# Editing a minibinder against a bacterial polyketide cyclase

The target is a bacterial polyketide cyclase.

Target sequence: MPRKNPVTPEDSQPRSIVEAYHRAWTGGDVETAMAFVADDVSCRAPGVDLHGKSEYEQFIGGFAPRLTGLVDIASFADGNRVALFYCPQTAVADAAPVAECFTVEGGKIVDSVLIFDRLSFAPPADKA

Starting binder sequence: SRRASAIRILREALANGLPLAGIFYVLIFYPDLPDDDDSPEAREIRSLLRRLEREARRQRRARQ

Structure prediction before any mutation:
């Protein structure tokens, strides 16, 4: 019944870049994911402040092999800003939700911020 | 607890200047927060959401 093309094609390059980045690293291909990341990227996460693509790659590359599953929940784009909401699964955390917020410029991720509750990933004595 | 986690997330979002991320995080992952819940945690969450909404409006105006 829809007679017109989608009015929100969201052909927005930023969303596509972020989704390709996300698909690559969560699928174990960190090298491909880094192709979407700017050399001077900044990244913030709880307890982490990273500068430059090398530090960013070490951060993601250290986490990616620990994934045992993944549930993608939602993505939003507003201009060159993109947010992903998903639940990475690891041996320690079953479904701890994460928000990952990106800024894209010149076809590359130049900034990202991760928001999650660190306690969801490492409960100490309660689970010993 | 889910509400303690939500409070920590909202505070983190505010501290990082990412109010929409905080708002959507709560809406997506903690959708069962009834409007008529008067517990201290529910009041704190609503207070933080209001602060995040104000910050989101401020940032959007700055981008225009």
């Amino acid at each position: 019944m829809p007679r017109k093309n989608p009015v929100t094609p969201e052909d927005s390059q930023p969303r596509s870049i972020v989704e390709a980045y996300h698909r690559a690293w969560t699928g174990g291909d960190v090298e491909t994911a880094m192709a979407f990341v700017a050399d001077d990227v900044s990244c913030r996460a709880p307890g982490v402040d990273l500068h430059g693509k090398s530090e960013y790659e070490q951060f993601i590359g250290g986490f990616a092999p620990r994934l045992t599953g993944l549930v993608d929940i939602a993505s939003f784009a507003d201009g060159n800003r993109v947010a992903l909401f998903y639940c990475p699964q690891t041996a320690v955390a079953d479904a701890a939700p994460v928000a990952e917020c990106f800024t894209v410029e010149g076809g590359k991720i130049v900034d990202s911020v991760l928001i999650f509750d660190r306690l969801s990933f490492a409960p100490p004595a309660d689970k010993a | 607890s889910r509400r303690a986690s939500a409070i920590r997330i909202l505070r983190e979002a505010l501290a990082n200047g990412l109010p929409l991320a905080g708002i959507f995080y709560v809406l997506i992952f903690y959708p069962d927060l009834p409007d008529d819940d008067d517990s201290p945690e529910a009041r704190e969450i609503r207070s933080l959401l209001r602060r995040l909404e104000r910050e989101a409006r401020r940032q959007r105006r700055a981008r225009q």

Every structure and binding outcome here comes from computation rather than experiment.

## 1. I9K

After I9K, the binder shows a large loss in predicted affinity relative to the starting design, our first template. In helix 1, I9 rests against the target's I115, F116 and D117, whereas the lysine variant cannot be placed reliably on the target. The site probably suits the shape and nonpolar surface of isoleucine, and a flexible, charged side chain is a poor substitute.

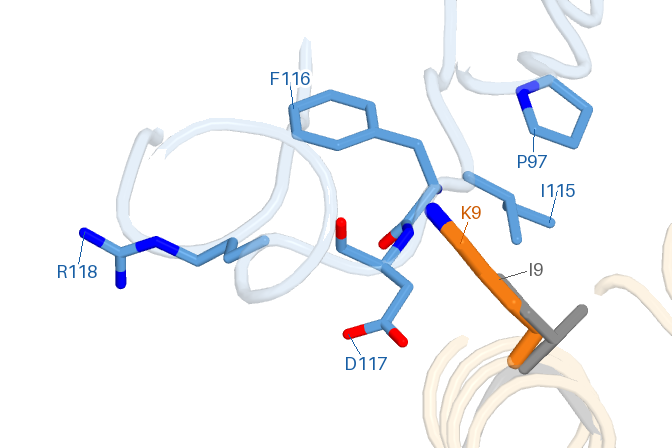
I9K laid onto the template's pose, with the old side chain in gray, the new one in orange and target residues, including I115, F116 and D117, in blue. These views use one predicted model apiece and draw its polar contacts as dashes; the description keeps to bonds found in a majority of the models.

## 2. F29I

Predicted affinity following F29I turns out lower. The F29 ring, on helix 2, lies against target residues I73, F85, C87 and P97. With isoleucine the binding mode becomes uncertain, perhaps because the smaller side chain cannot span that patch. The template keeps F29.

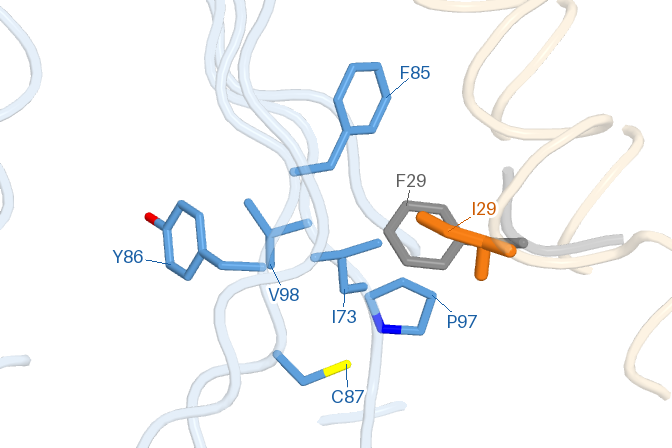
F29I among target residues I73, F85, C87 and P97.

## 3. F24L

Where F24L is made, the binder's computed affinity climbs sharply. This helix 2 position meets the target's F76 and F85 both before and after, so the contacts alone do not explain the gain. Leucine may simply fit against those rings more comfortably than another ring does. This variant becomes the template.

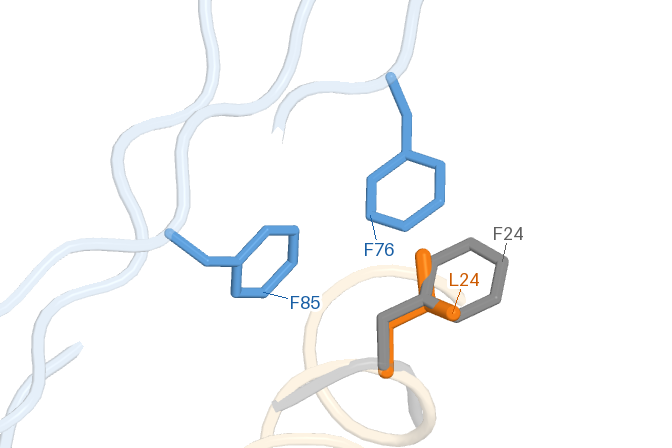
F24L beside target residues F76 and F85.

## 4. N16W

The N16W variant is predicted to lose much of its affinity for the target. In the template, N16 of helix 1 touches the target's V113, but with tryptophan no dependable arrangement emerges. I suspect the indole is too bulky for the space beside this target strand. The edit is dropped.

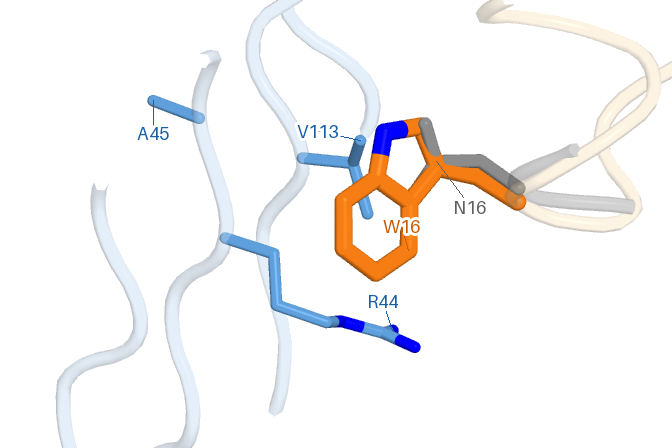
N16W with target residues R44, A45 and V113.

## 5. I9L

The modelled effect of I9L on binding is strongly detrimental. Isoleucine sits against the target's I115, F116 and D117, while leucine leaves the binder without a well-defined position. The side chains match in size and are similarly hydrophobic, which suggests that the location of the branch matters. I9 stays.

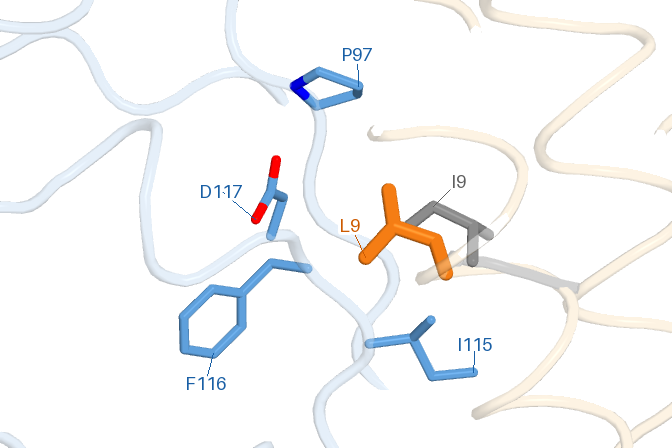
I9L next to target residues I115, F116 and D117.

## 6. L24F and L27R

Relative to the template, L24F with L27R greatly weakens the predicted association. The restored phenylalanine meets the target's F76 and F85, as leucine does, and binder position 27 makes no lasting contact as either residue. Elsewhere, the binder's R8 loses touch with target L119, and its Y25 with target A99.

Undoing the gain of variant 3 could account for the result, so the part played by L27R is unknown. Neither edit is kept.

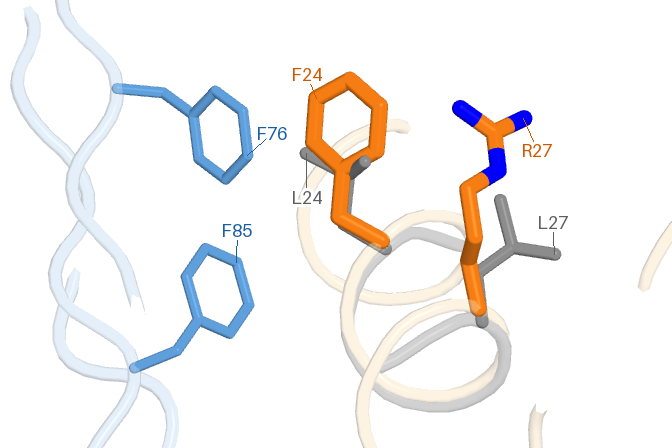
L24F and L27R, with target residues F76 and F85.

## 7. F29Y

After F29Y, the binder shows a loss in computed affinity relative to the template. Tyrosine retains the target's F85, C87 and P97 and adds hydrogen bonds to the backbone of Y86 and V98, but gives up I73. The new bonds may not repay the cost of stripping water from the hydroxyl and losing that nonpolar contact. Phenylalanine remains.

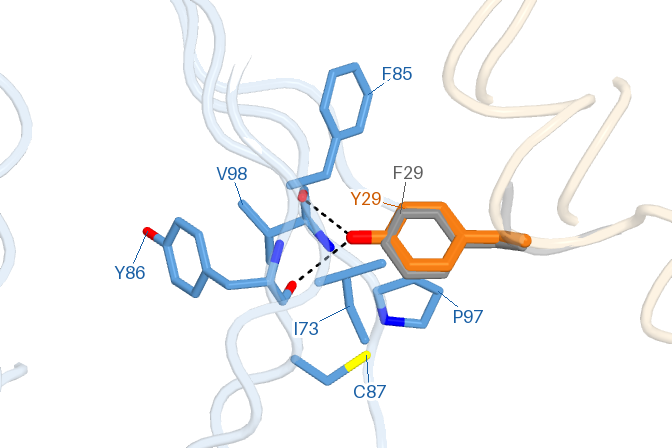
F29Y among target residues I73, F85, Y86, C87, P97 and V98.

## 8. L18V

Predicted affinity following L18V turns out much higher. From the loop after helix 1, valine reaches the same target residues as leucine: C101, V113 and I115. Meanwhile, the binder's N16 gains a backbone hydrogen bond to target R44, and its Y25 loses contact with target A99.

A shorter side chain plausibly lets the end of helix 1 settle closer to the target's strands while still covering the hydrophobic patch. V18 joins L24 in the template.

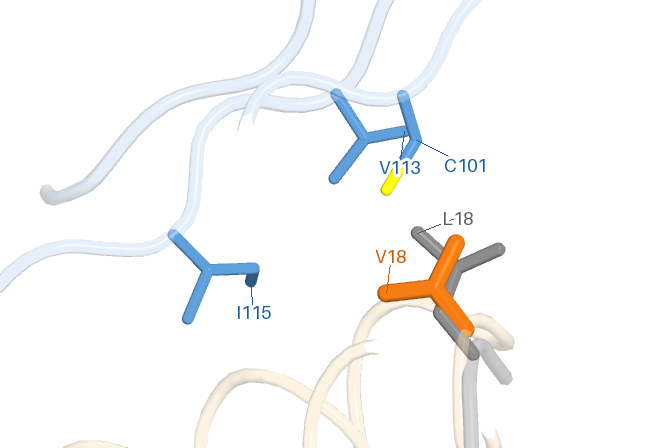
L18V beside target residues C101, V113 and I115.

## 9. S5T

Where S5T is made, modelled affinity falls steeply. Serine, early in helix 1, hydrogen-bonds to the target's D117, and threonine keeps that bond while adding some packing against the same residue. Nothing in these contacts explains the loss, though threonine's weaker preference for helices could contribute. The template keeps S5.

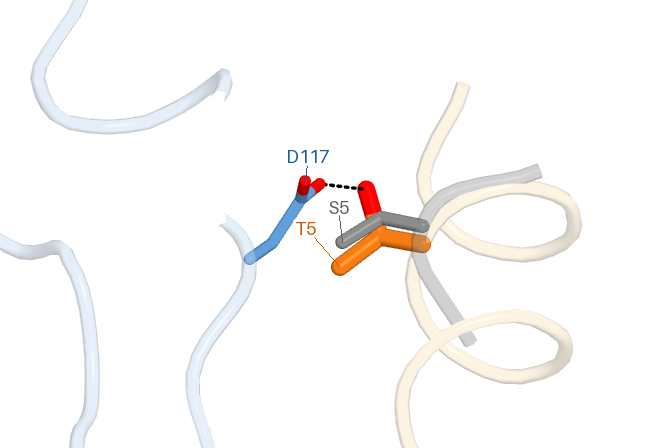
S5T with target residue D117.

## 10. I9M

The I9M variant is expected to lose a great deal of affinity. Methionine still touches the target's I115 but lets go of F116 and D117. Taken with lysine and leucine, this suggests that the site depends on isoleucine's compact, beta-branched shape, and that hydrophobicity is not enough. The edit is discarded.

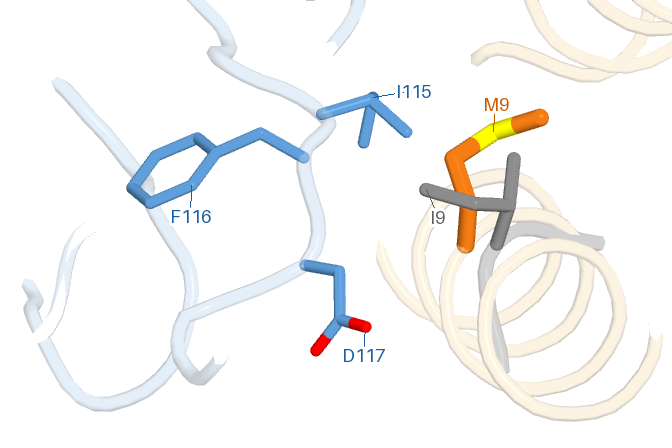
I9M next to target residues I115, F116 and D117.

## 11. V18R and I28L

The computed effect of V18R with I28L is severely detrimental to binding. In the template, V18 covers the target's C101, V113 and I115, and I28 on helix 2 leans on the target's F76 and F85. The variant has no convincing docked position. Putting a long, charged arginine on a nonpolar patch seems the likelier cause, but neither edit is tested alone. Both are left behind.

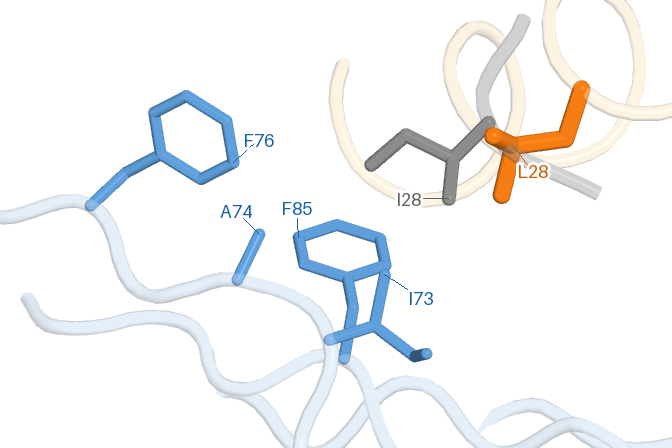
I28L laid onto the template's pose, near target residues I73, A74, F76 and F85.

## 12. Y25D

Relative to the template, Y25D greatly weakens the modelled association. Y25, on helix 2, lies against the target's P97 and V98 and hydrogen-bonds to the P97 backbone. With aspartate, the geometry of the complex is unresolved. Aspartate probably fails to replace either the ring's surface or the hydroxyl's bond, and it brings a charge to a largely nonpolar area. Y25 stays.

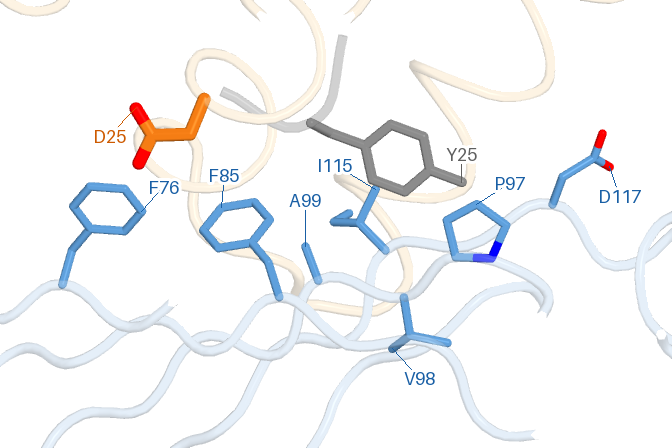
Y25D laid onto the template's pose, with target residues including P97, V98, A99 and I115.

## 13. E12L and N16Q

After E12L and N16Q, the binder shows a gain in predicted affinity over the template. Both sit in helix 1. E12 only grazes the target's P46 and I115, whereas leucine makes proper contact with I115. Q16 keeps asparagine's backbone hydrogen bond to target R44 and its contact with V113, and adds a further hydrogen bond to R44 and packing against R44 and I115. The binder's Y25 now reaches target I115 too.

Better nonpolar cover for I115 and glutamine's longer reach could both help, and the credit cannot be divided. Both edits enter the template.

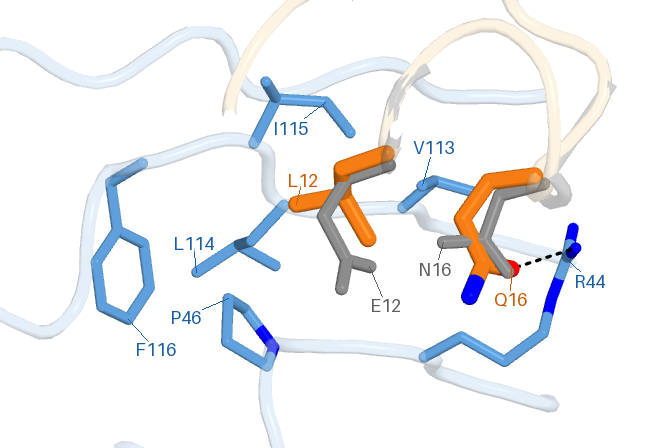
E12L and N16Q, with target residues including R44, P46, V113 and I115.

## 14. F29I and R63Q

Computed affinity following F29I and R63Q turns out far lower. The template's F29 spans target I73, F85, C87 and P97. Its R63, in helix 3, forms a salt bridge with target D78, hydrogen-bonds to that residue's backbone and lies against target R81 despite their like charges.

The variant cannot be positioned with any certainty. F29I is already unfavorable in variant 2, and removing the salt bridge may add to the damage, although R63Q is never tried alone. The template is unchanged.

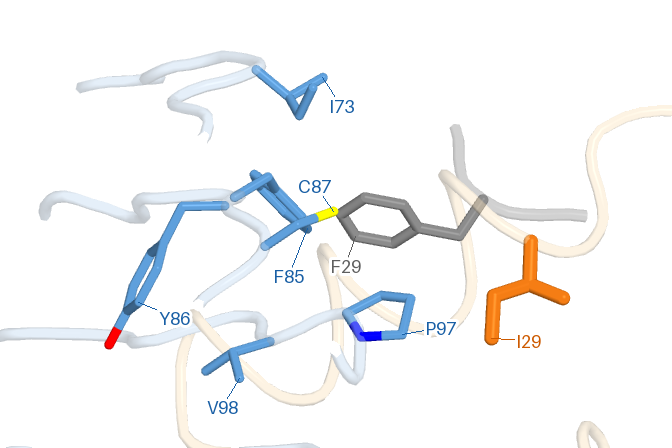
F29I laid onto the template's pose, among target residues I73, F85, C87 and P97.

## 15. I28F

Where I28F is made, predicted affinity drops sharply. Phenylalanine keeps isoleucine's contacts with the target's F76 and F85 and even adds A74, so the contacts offer no direct explanation. As at binder position 24, a ring may be too bulky to sit well against this aromatic surface. I28 is retained.

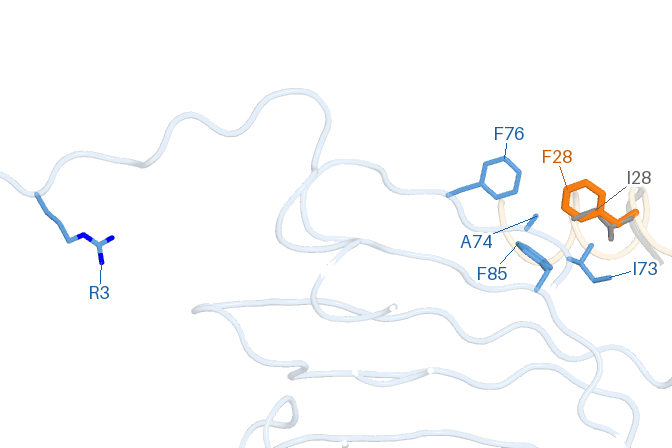
I28F beside target residues I73, A74, F76 and F85.

## 16. I9K and V18I

The variant carrying I9K and V18I is predicted to lose much of its affinity. The template's I9 meets target I115, F116 and D117, and its V18 meets target C101, V113 and I115, but the edited binder finds no reliable seat. I9K alone is similarly damaging in variant 1, so this tells us little about V18I. Neither is carried forward.

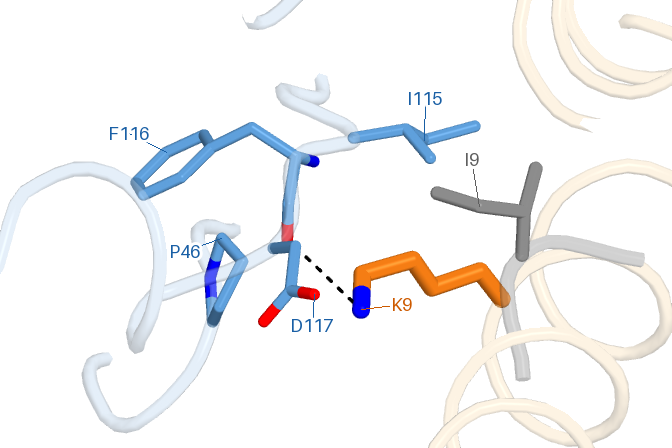
I9K with target residues P46, I115, F116 and D117.

## 17. F29Q

The modelled effect of F29Q on binding is highly unfavorable. An amide replaces the ring that covers the target's I73, F85, C87 and P97, and the binding mode is no longer clear. Together with isoleucine and tyrosine, glutamine points to a patch that prefers a broad, wholly nonpolar ring. F29 stays.

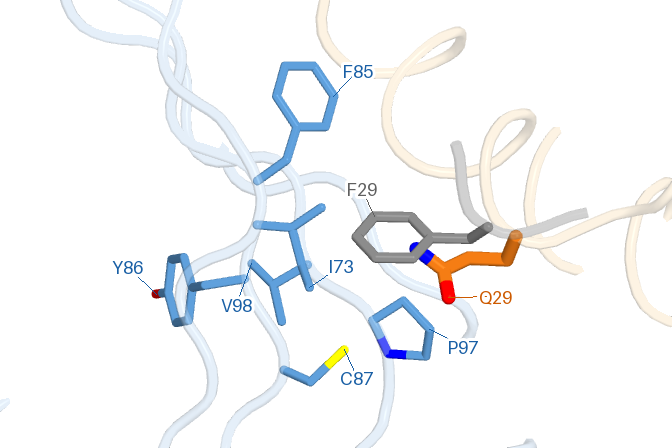
F29Q laid onto the template's pose, near target residues I73, F85, C87 and P97.

## 18. R8Q

Relative to the template, R8Q weakens the predicted association. From helix 1, arginine forms a salt bridge with the target's D117 and rests against L119. Glutamine holds no persistent contact, and the binder's F29 also loses target C87. The shorter, neutral side chain presumably lacks both the reach and the charge to engage this target loop. The edit is not kept.

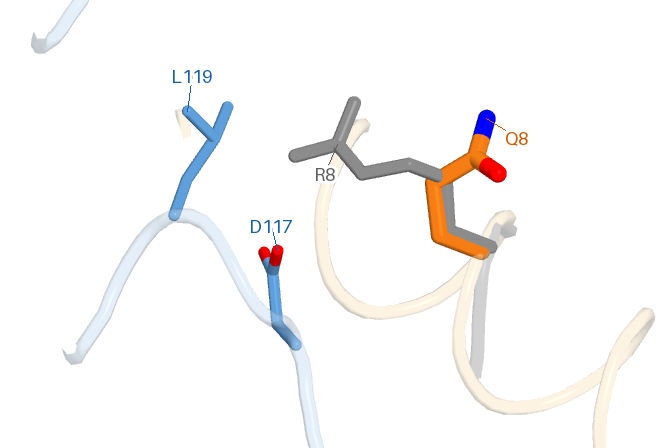
R8Q beside target residues D117 and L119.

## The final design

The best design overall is variant 13, which carries E12L, N16Q, L18V and F24L. It is predicted to bind far better than the starting design, and its interface is modelled with confidence.

Final binder sequence: SRRASAIRILRLALAQGVPLAGILYVLIFYPDLPDDDDSPEAREIRSLLRRLEREARRQRRARQ

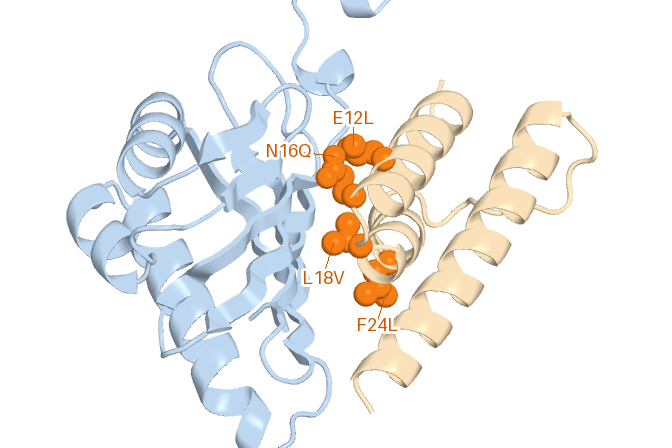
The whole final complex, with the target in pale blue, the binder in pale orange and the side chains changed by E12L, N16Q, L18V and F24L as orange spheres.

## What this target wants from a binder

The predictions favor closely fitted nonpolar side chains over the target's strands. Around target V113 and I115, that means isoleucine at binder position 9 and valine at 18. L12 and Q16 are favored as a pair, with the glutamine also bonding to target R44. Against target F76 and F85, helix 2 does better with aliphatic L24 and I28 than with phenylalanine. Its rings belong at 25, where tyrosine bonds to the target's P97 backbone, and at 29, where phenylalanine spans target I73, F85, C87 and P97.

Among polar contacts, the predictions favor a small serine at binder position 5 and arginine at 8, both engaging target D117. The binder's R63 pairs with target D78, though its separate worth is untested.

They argue against charged or polar replacements at binder positions 9, 25 and 29, and against bulky rings at 16, 24 and 28. Even edits as mild as I9L and S5T carry a large predicted cost, and added contacts, as with F29Y and I28F, need not bring better computed binding.